# Side-chain replacements in a minibinder against a Ycf48/Hcf136-like protein

The target is an Empedobacter protein annotated as containing a photosystem II assembly factor Ycf48/Hcf136-like domain. Its sequence here may cover just one domain.

Target: MSQIIQKGKELIRINPSNKNEIQYSVNNGENWNRRSLQSDDFSFLLDCGEELLAITKNGKQISYSKNNGENWHRRGVVNSSFNEFHNLTLNGSEILAITDKGLYYSRNKGENWNLRN

The site is a surface of strands and adjoining loops, which a 76-residue minibinder meets mainly with two helices.

Starting binder: SLAKALRNMVESLAEMELSEEELRKKARPIMEEVKKFKPEERRRIIENAKGNPELYKIMKEELKKFEREERRRRRQ

Backbone model:
């Protein structure tokens, strides 16, 4: 089982057998097709509405897609305070991340991260 | 709210197919945040792990251990 995001009539996931690949399904998960293959692996997806966010590069990077996982771009990276992103969620106007060093937040869509006390 | 965000993070982790080692690693920082809540709310947050029995067991054991230590400190 892996994270599955629903976008309209499509489902989107990280290929469980190839973490470099984003897949989609138009038949409710019965068949999965390649949407994109990237040089960096994916470990987490978050649906932010206008874009998708992902944890990439073995937990070191935040990437985004404005076209449902077809193209991906770097947005942010771990800073000197933590080594790895584990998990993401939306929290109002900010994004929260669980990291190896605790809870962090971003107010610029995952570009910069500060410790949440 | 932070409690809702944590419930979502617990649910997301529960949906992942991870080894016990990876589940413990990723659950640890979540549990540090959960421990800051009142006991009733801690349980509500980790209930979202029920769909993954291994994760749920990990989180329940961690809370039991923490709450035992919390009670011990109040007696001092």
């Amino acid at each position: 089982m892996s994270q599955i995001i629903q976008k309209g009539k499509e489902l989107i996931r990280i290929n469980p057998s190839n973490k470099n690949e984003i897949q989609y399904s138009v038949n409710n998960g019965e068949n999965w097709n390649r949407r994109s293959l990237q040089s960096d692996d994916f470990s987490f997806l978050l649906d932010c509405g206008e874009e998708l966010l992902a944890i990439t590069k073995n937990g070191k990077q935040i990437s985004y897609s404005k076209n449902n996982g077809e193209n991906w771009h770097r947005r942010g990276v771990v800073n000197s305070s933590f080594n790895e992103f584990h998990n993401l969620t939306l929290n109002g106007s900010e994004i929260l991340a669980i990291t190896d060093k605790g809870l962090y937040y971003s107010r610029n869509k995952g570009e910069n991260w500060n410790l949440r006390n | 709210s932070l409690a809702k965000a944590l419930r979502n993070m617990v649910e997301s982790l529960a949906e992942m197919e991870l080894s016990e080692e990876e589940l413990r690693k990723k659950a640890r920082p979540i549990m540090e945040e959960v421990k800051k809540f009142k006991p009733e709310e801690r349980r509500r947050i980790i209930e979202n792990a029920k769909g993954n029995p291994e994760l749920y067991k990990i989180m329940k054991e961690e809370l039991k251990k923490f709450e035992r230590e919390e009670r011990r400190r109040r007696r001092q």

At the outset, the binder's first helix lies against the target's Phe44, Asn87 to Thr89 and Leu96 to Ile98. Its second helix meets the target's Glu84, His86, Ile98 and Leu103.

All structures and binding effects described here are computed predictions rather than laboratory measurements. Each replacement is made in the working design, the best binder up to that point, and compared with it.

## Pro29Gln

The binder's Pro29, in the second helix, rests against the target's Ile98. Does Pro29Gln leave predicted affinity intact?

No, it drops, and proline stays. Gln29 hydrogen-bonds to the target's His86 but leaves Ile98. Binder Ala5 gains contact with target Asn91, while binder Met9 loses its backbone hydrogen bond to target Asn87 and binder Ser12 leaves target Phe44. The new polar bond apparently cannot pay for these losses.

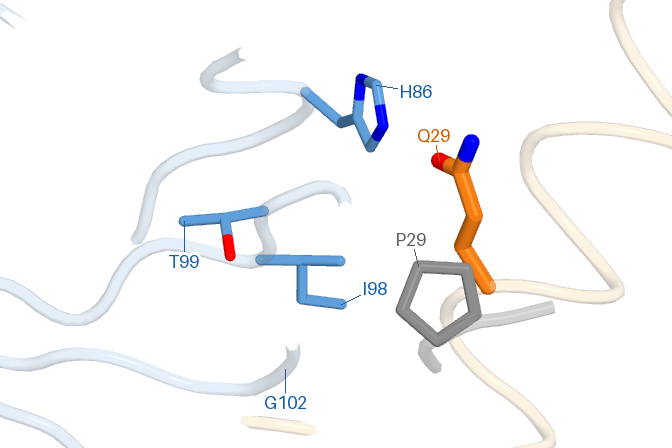
Pro29Gln near His86 and Ile98, with the old side chain in gray, the new one in orange and target residues in blue. Here and below, any dashes link polar atoms that lie close in one sampled model; the description keeps to bonds found in a majority of the models.

## Lys26His

Lys26, in the binder's second helix, leans on the target's His86. Is the Lys26His variant predicted to hold the target more tightly?

Seemingly not; its grip stays similar, and lysine is retained. His26 touches the same target histidine, suggesting that another polar side chain can do this job.

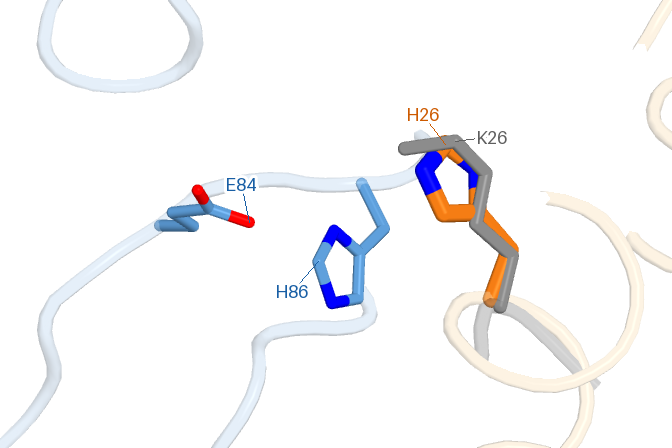
Lys26His beside the target's Glu84 and His86.

## Asn8Gln

Asn8, in the binder's first helix, only grazes the target's Thr89. Were the binder to carry Asn8Gln, how would it fare in the predictions?

Likely better, and this becomes the working design. Gln8 hydrogen-bonds to Thr89. Its extra methylene probably brings the same amide group within reach of the threonine.

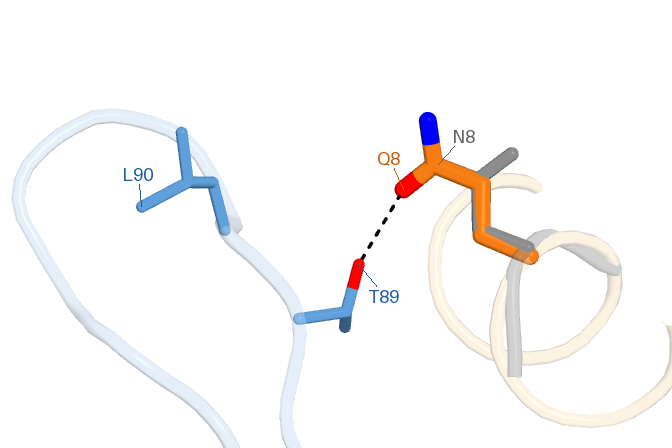
Asn8Gln with the target's Thr89 and Leu90.

## Met9Gln

The binder's Met9 nestles among the target's Asn87, Leu88, Thr89, Leu96, Ala97 and Ile98, with a backbone hydrogen bond to Asn87. Does predicted affinity survive Met9Gln?

No, it falls sharply, so methionine remains. The complex can no longer be modelled with confidence, leaving no new contacts to interpret. Glutamine is similar in length, but burying its amide in this largely nonpolar patch is probably costly.

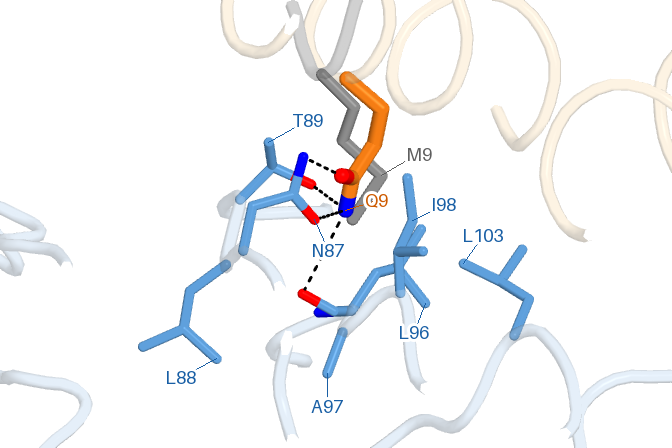
Met9Gln among target residues including Asn87, Leu88, Leu96 and Ile98.

## Ile30Val

Ile30, in the binder's second helix, sits against the target's Ile98. Does Ile30Val give a tighter modelled hold?

Seemingly not; the grip loosens greatly, and isoleucine is kept. Val30 still touches Ile98, and binder Pro29 picks up target Gly102. However, binder Met9 loses its contacts with target Asn87 and Leu88, including the hydrogen bond. The missing methyl group may help seat the neighboring helix.

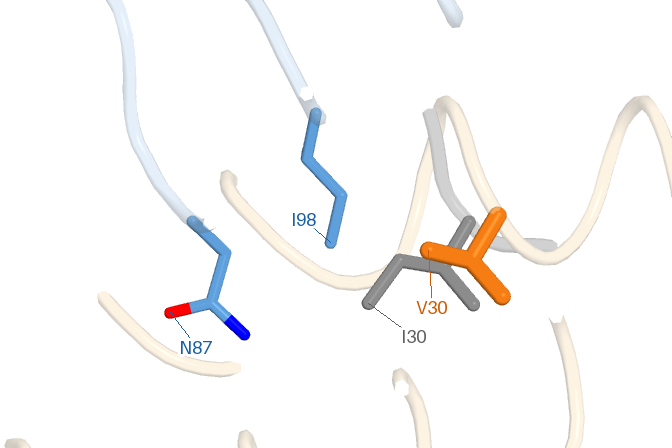
Ile30Val with the target's Asn87 and Ile98.

## Lys26Ile

The binder's Lys26 still lies against the target's His86. How would a binder carrying Lys26Ile be expected to fare?

Likely far worse, so the replacement is dropped. Ile26 keeps the His86 contact, though binder Met9 packs less closely with target Asn87. Since histidine is tolerated, losing a full positive charge is an unlikely explanation. A nonpolar, beta-branched side chain may simply suit this spot poorly.

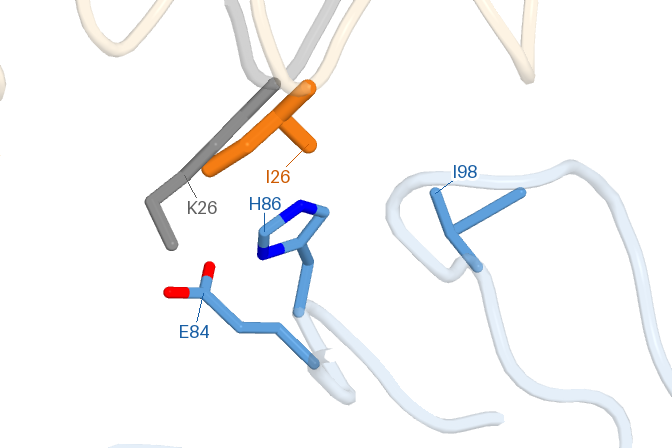
Lys26Ile near the target's Glu84, His86 and Ile98.

## Glu33Gln

Glu33, farther along the binder's second helix, touches the target's Leu103. Does Glu33Gln preserve predicted affinity?

No, it declines, and glutamate stays. Gln33 still meets Leu103, while the binder's loop residue Met16 loses a contact with target Phe44. With shape nearly unchanged, the negative charge may matter, although no salt bridge is seen to account for that.

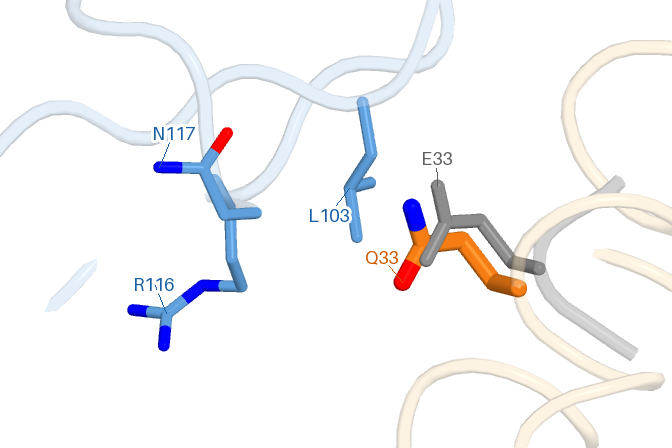
Glu33Gln with the target's Leu103, Arg116 and Asn117.

## Ala5Gly

Ala5, in the binder's first helix, brushes the target's Thr89, Leu90, Asn91 and Leu96. Is Ala5Gly predicted to tighten the hold?

Seemingly not; it loosens markedly, and alanine remains. Gly5 retains only a faint contact with Thr89. Alanine's methyl probably fills a small gap, and glycine's flexibility may also destabilize the helix.

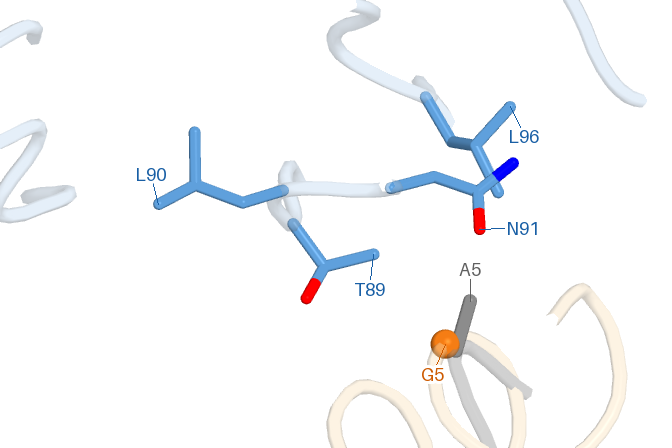
Ala5Gly facing the target's Thr89, Leu90, Asn91 and Leu96.

## Glu33Arg

The binder's Glu33 rests on the target's Leu103. With Glu33Arg, how would predicted binding compare?

It would likely be worse, so the working design is unchanged. Arg33 leaves Leu103 for the target's terminal Asn117, touching it and hydrogen-bonding to its backbone, while binder Leu2 gains contact with Leu103. A bond to a potentially mobile chain end may be worth little, and, as with glutamine, the negative charge is gone.

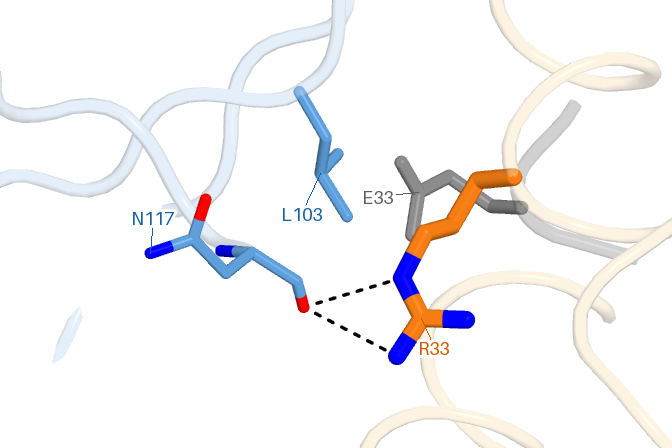
Glu33Arg with the target's Leu103 and Asn117.

## Ser12Asn

Ser12, in the binder's first helix, touches the target's Phe44. Does Ser12Asn leave predicted affinity where it is?

No, it actually increases, and Asn12 joins Gln8 in the working design. Asparagine keeps the Phe44 contact and hydrogen-bonds to the target's Asn87 and the backbone of its Leu88. The amide, both donor and acceptor, appears to reach partners that serine is too short to engage.

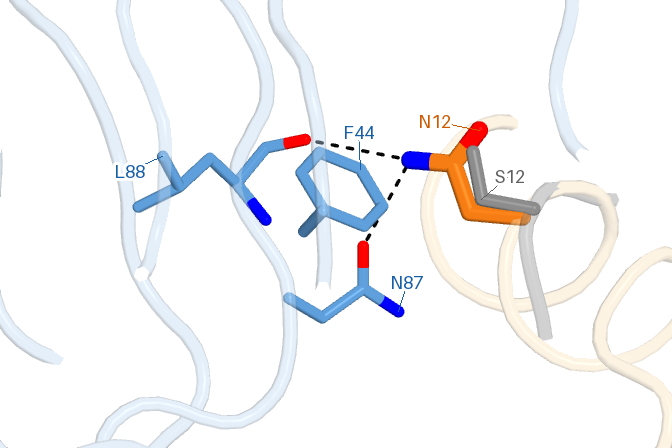
Ser12Asn with the target's Phe44, Asn87 and Leu88.

## Pro29Gln alongside Gln8 and Asn12

The binder's Pro29 still contacts the target's Ile98. In this new background, does Pro29Gln strengthen the modelled grip?

Seemingly not; it weakens greatly, and proline is retained. Gln29 only skims the target's His86, Ile98, Thr99 and Asp100, and binder Lys26 loses its His86 contact. Both backgrounds suggest that the compact proline ring fits against Ile98 better than a long polar chain.

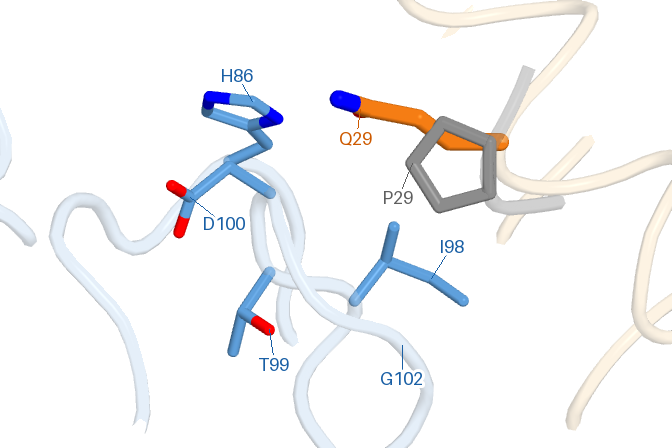
Pro29Gln near the target's His86, Ile98, Thr99 and Asp100.

## Glu33Asp

The binder's Glu33 continues to lie against the target's Leu103. How would Glu33Asp fare in the predictions?

Likely far worse, and glutamate stays. Asp33 keeps the charge but scarcely reaches Leu103, and aspartate is also less favorable in helices. Together with glutamine and arginine, this suggests that both length and negative charge matter here.

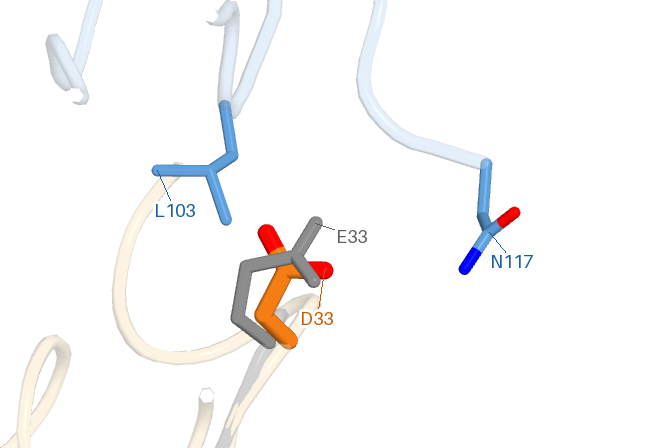
Glu33Asp beside the target's Leu103 and Asn117.

## Asn12Met

The binder's Asn12 touches the target's Phe44 and hydrogen-bonds to its Asn87 and Leu88. Is predicted affinity intact after Asn12Met?

No, it drops steeply, so asparagine is kept. Met12 touches Phe44 but makes neither hydrogen bond, and binder Met16 loses its own Phe44 contact. Binder Gln8 regains a hydrogen bond to target Thr89, which had lapsed in the working design, but this does not compensate. Position 12 seems to favor a small polar group over nonpolar bulk.

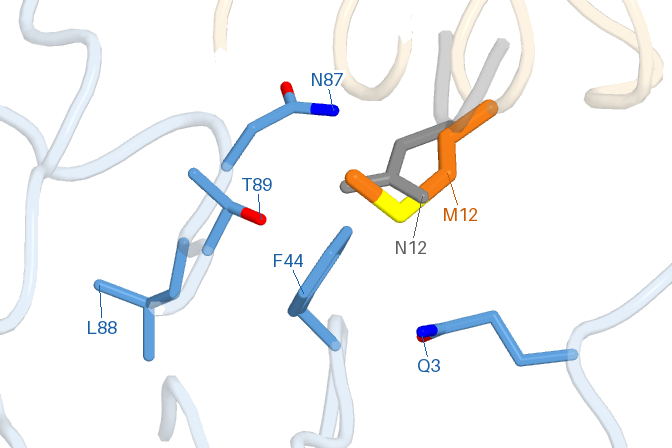
Asn12Met near the target's Phe44, Asn87, Leu88 and Thr89.

## Met16Tyr

Met16, in the loop after the binder's first helix, lies against the target's Phe44. Is the Met16Tyr variant expected to hold on more tightly?

Seemingly not; its grip loosens, and methionine remains. Tyr16 touches the target's Ser2, Gln3 and Phe44, and hydrogen-bonds to Gln3 and the backbone of Ser43. These added contacts do not explain the decline, though a rigid ring may be harder to accommodate.

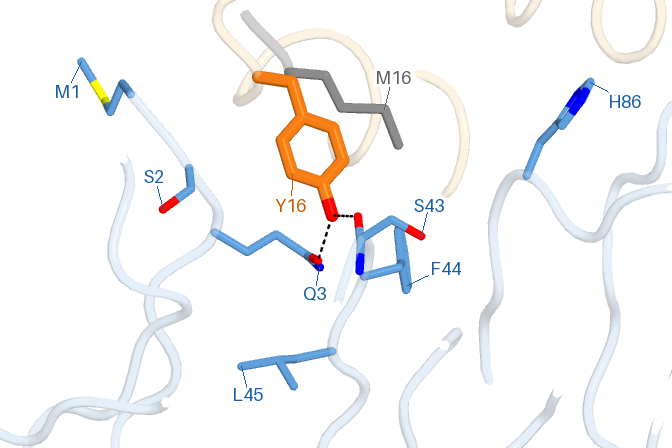
Met16Tyr among target residues including Ser2, Gln3, Ser43 and Phe44.

## Glu17Ser

The binder's loop residue Glu17 bonds to the target's Met1 in the starting model, but now only grazes Met1 and Ser2. How would predicted binding fare with Glu17Ser?

It would likely be on par, so glutamate is left in place. Ser17 settles against Met1, but contact with this probably flexible terminus seems to count for little.

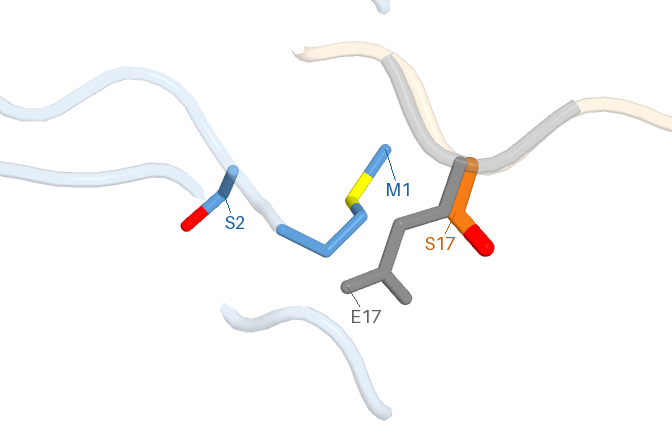
Glu17Ser by the target's Met1 and Ser2.

## Leu2Ile

Leu2, at the start of the binder's first helix, lightly touches the target's Leu96, Leu103 and Arg116. Does Leu2Ile leave predicted affinity unchanged?

No, it rises, and Ile2 enters the working design. It makes firmer contact with Leu103 and Arg116, while binder Pro29 gains contact with target Thr99. Moving the branch nearer the backbone probably gives a closer fit with the same nonpolar volume.

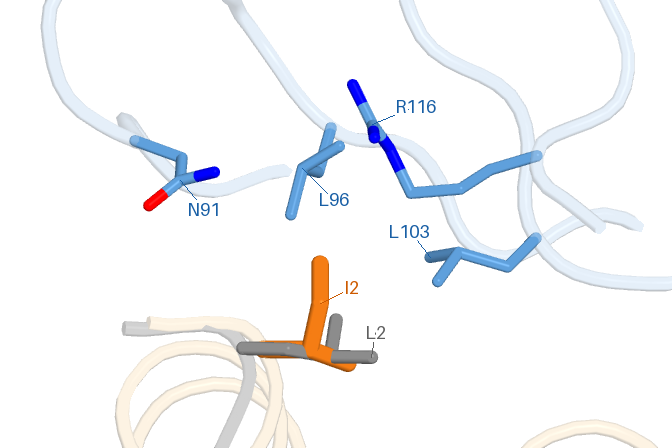
Leu2Ile with the target's Asn91, Leu96, Leu103 and Arg116.

## Glu17Asp

In the working design, the binder's Glu17 has no consistent contact with the target. Does Glu17Asp tighten the predicted hold?

Seemingly not; the grip stays similar, and glutamate is retained. Asp17 forms a backbone-to-backbone hydrogen bond with the target's Met1. As with serine, engaging this terminus appears to add little.

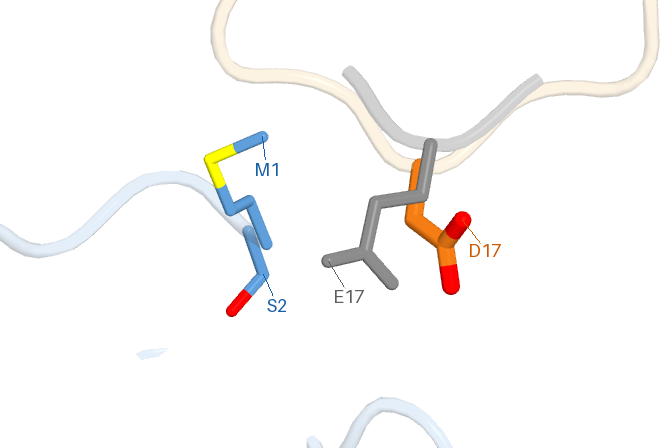
Glu17Asp near the target's Met1 and Ser2.

## The final design

The best design carries Leu2Ile+Asn8Gln+Ser12Asn, all in the first helix. It is predicted to bind far better than the starting binder, and its interface is modelled with confidence.

Final binder: SIAKALRQMVENLAEMELSEEELRKKARPIMEEVKKFKPEERRRIIENAKGNPELYKIMKEELKKFEREERRRRRQ

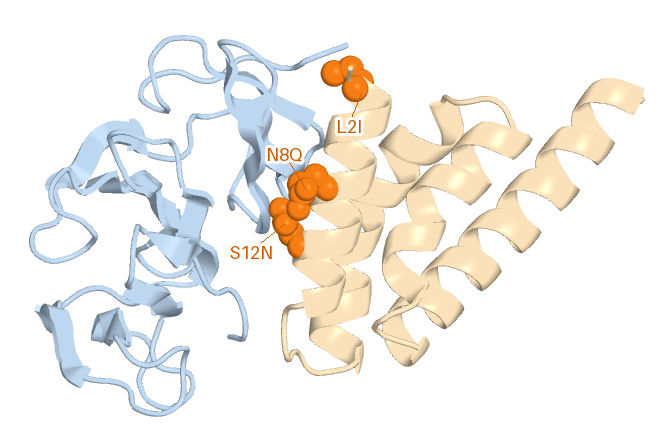
The final complex, with the target in pale blue, the binder in pale orange and the side chains that differ from the start as orange spheres.

## What this target wants from a binder

The predictions favor a closely fitted nonpolar center. Binder Met9 covers the patch around the target's Leu88, Leu96 and Ile98 and keeps a backbone hydrogen bond to Asn87. The binder's Pro29 and Ile30 cover target Ile98, its Ile2 meets target Leu103 and Arg116, its Met16 meets target Phe44, and its Ala5 supplies a small side chain near target Thr89.

Around that center, they favor polar groups of matching length. Binder Asn12 bonds to target Asn87 and Leu88, and binder Gln8 reaches target Thr89, though its hydrogen bond is absent from the final model. Binder position 33 prefers glutamate against target Leu103, and position 26 accepts lysine or histidine against target His86. Binder Lys25 forms a salt bridge with target Glu84 but is untested, while position 17 tolerates glutamate, serine or aspartate.

The predictions disfavor glutamine at binder positions 9 and 29, shorter side chains at 5, 30 and 33, loss of the acid at 33, methionine at 12, tyrosine at 16 and isoleucine at 26. New hydrogen bonds appear most useful when they join the target's central strand and leave the existing packing in place.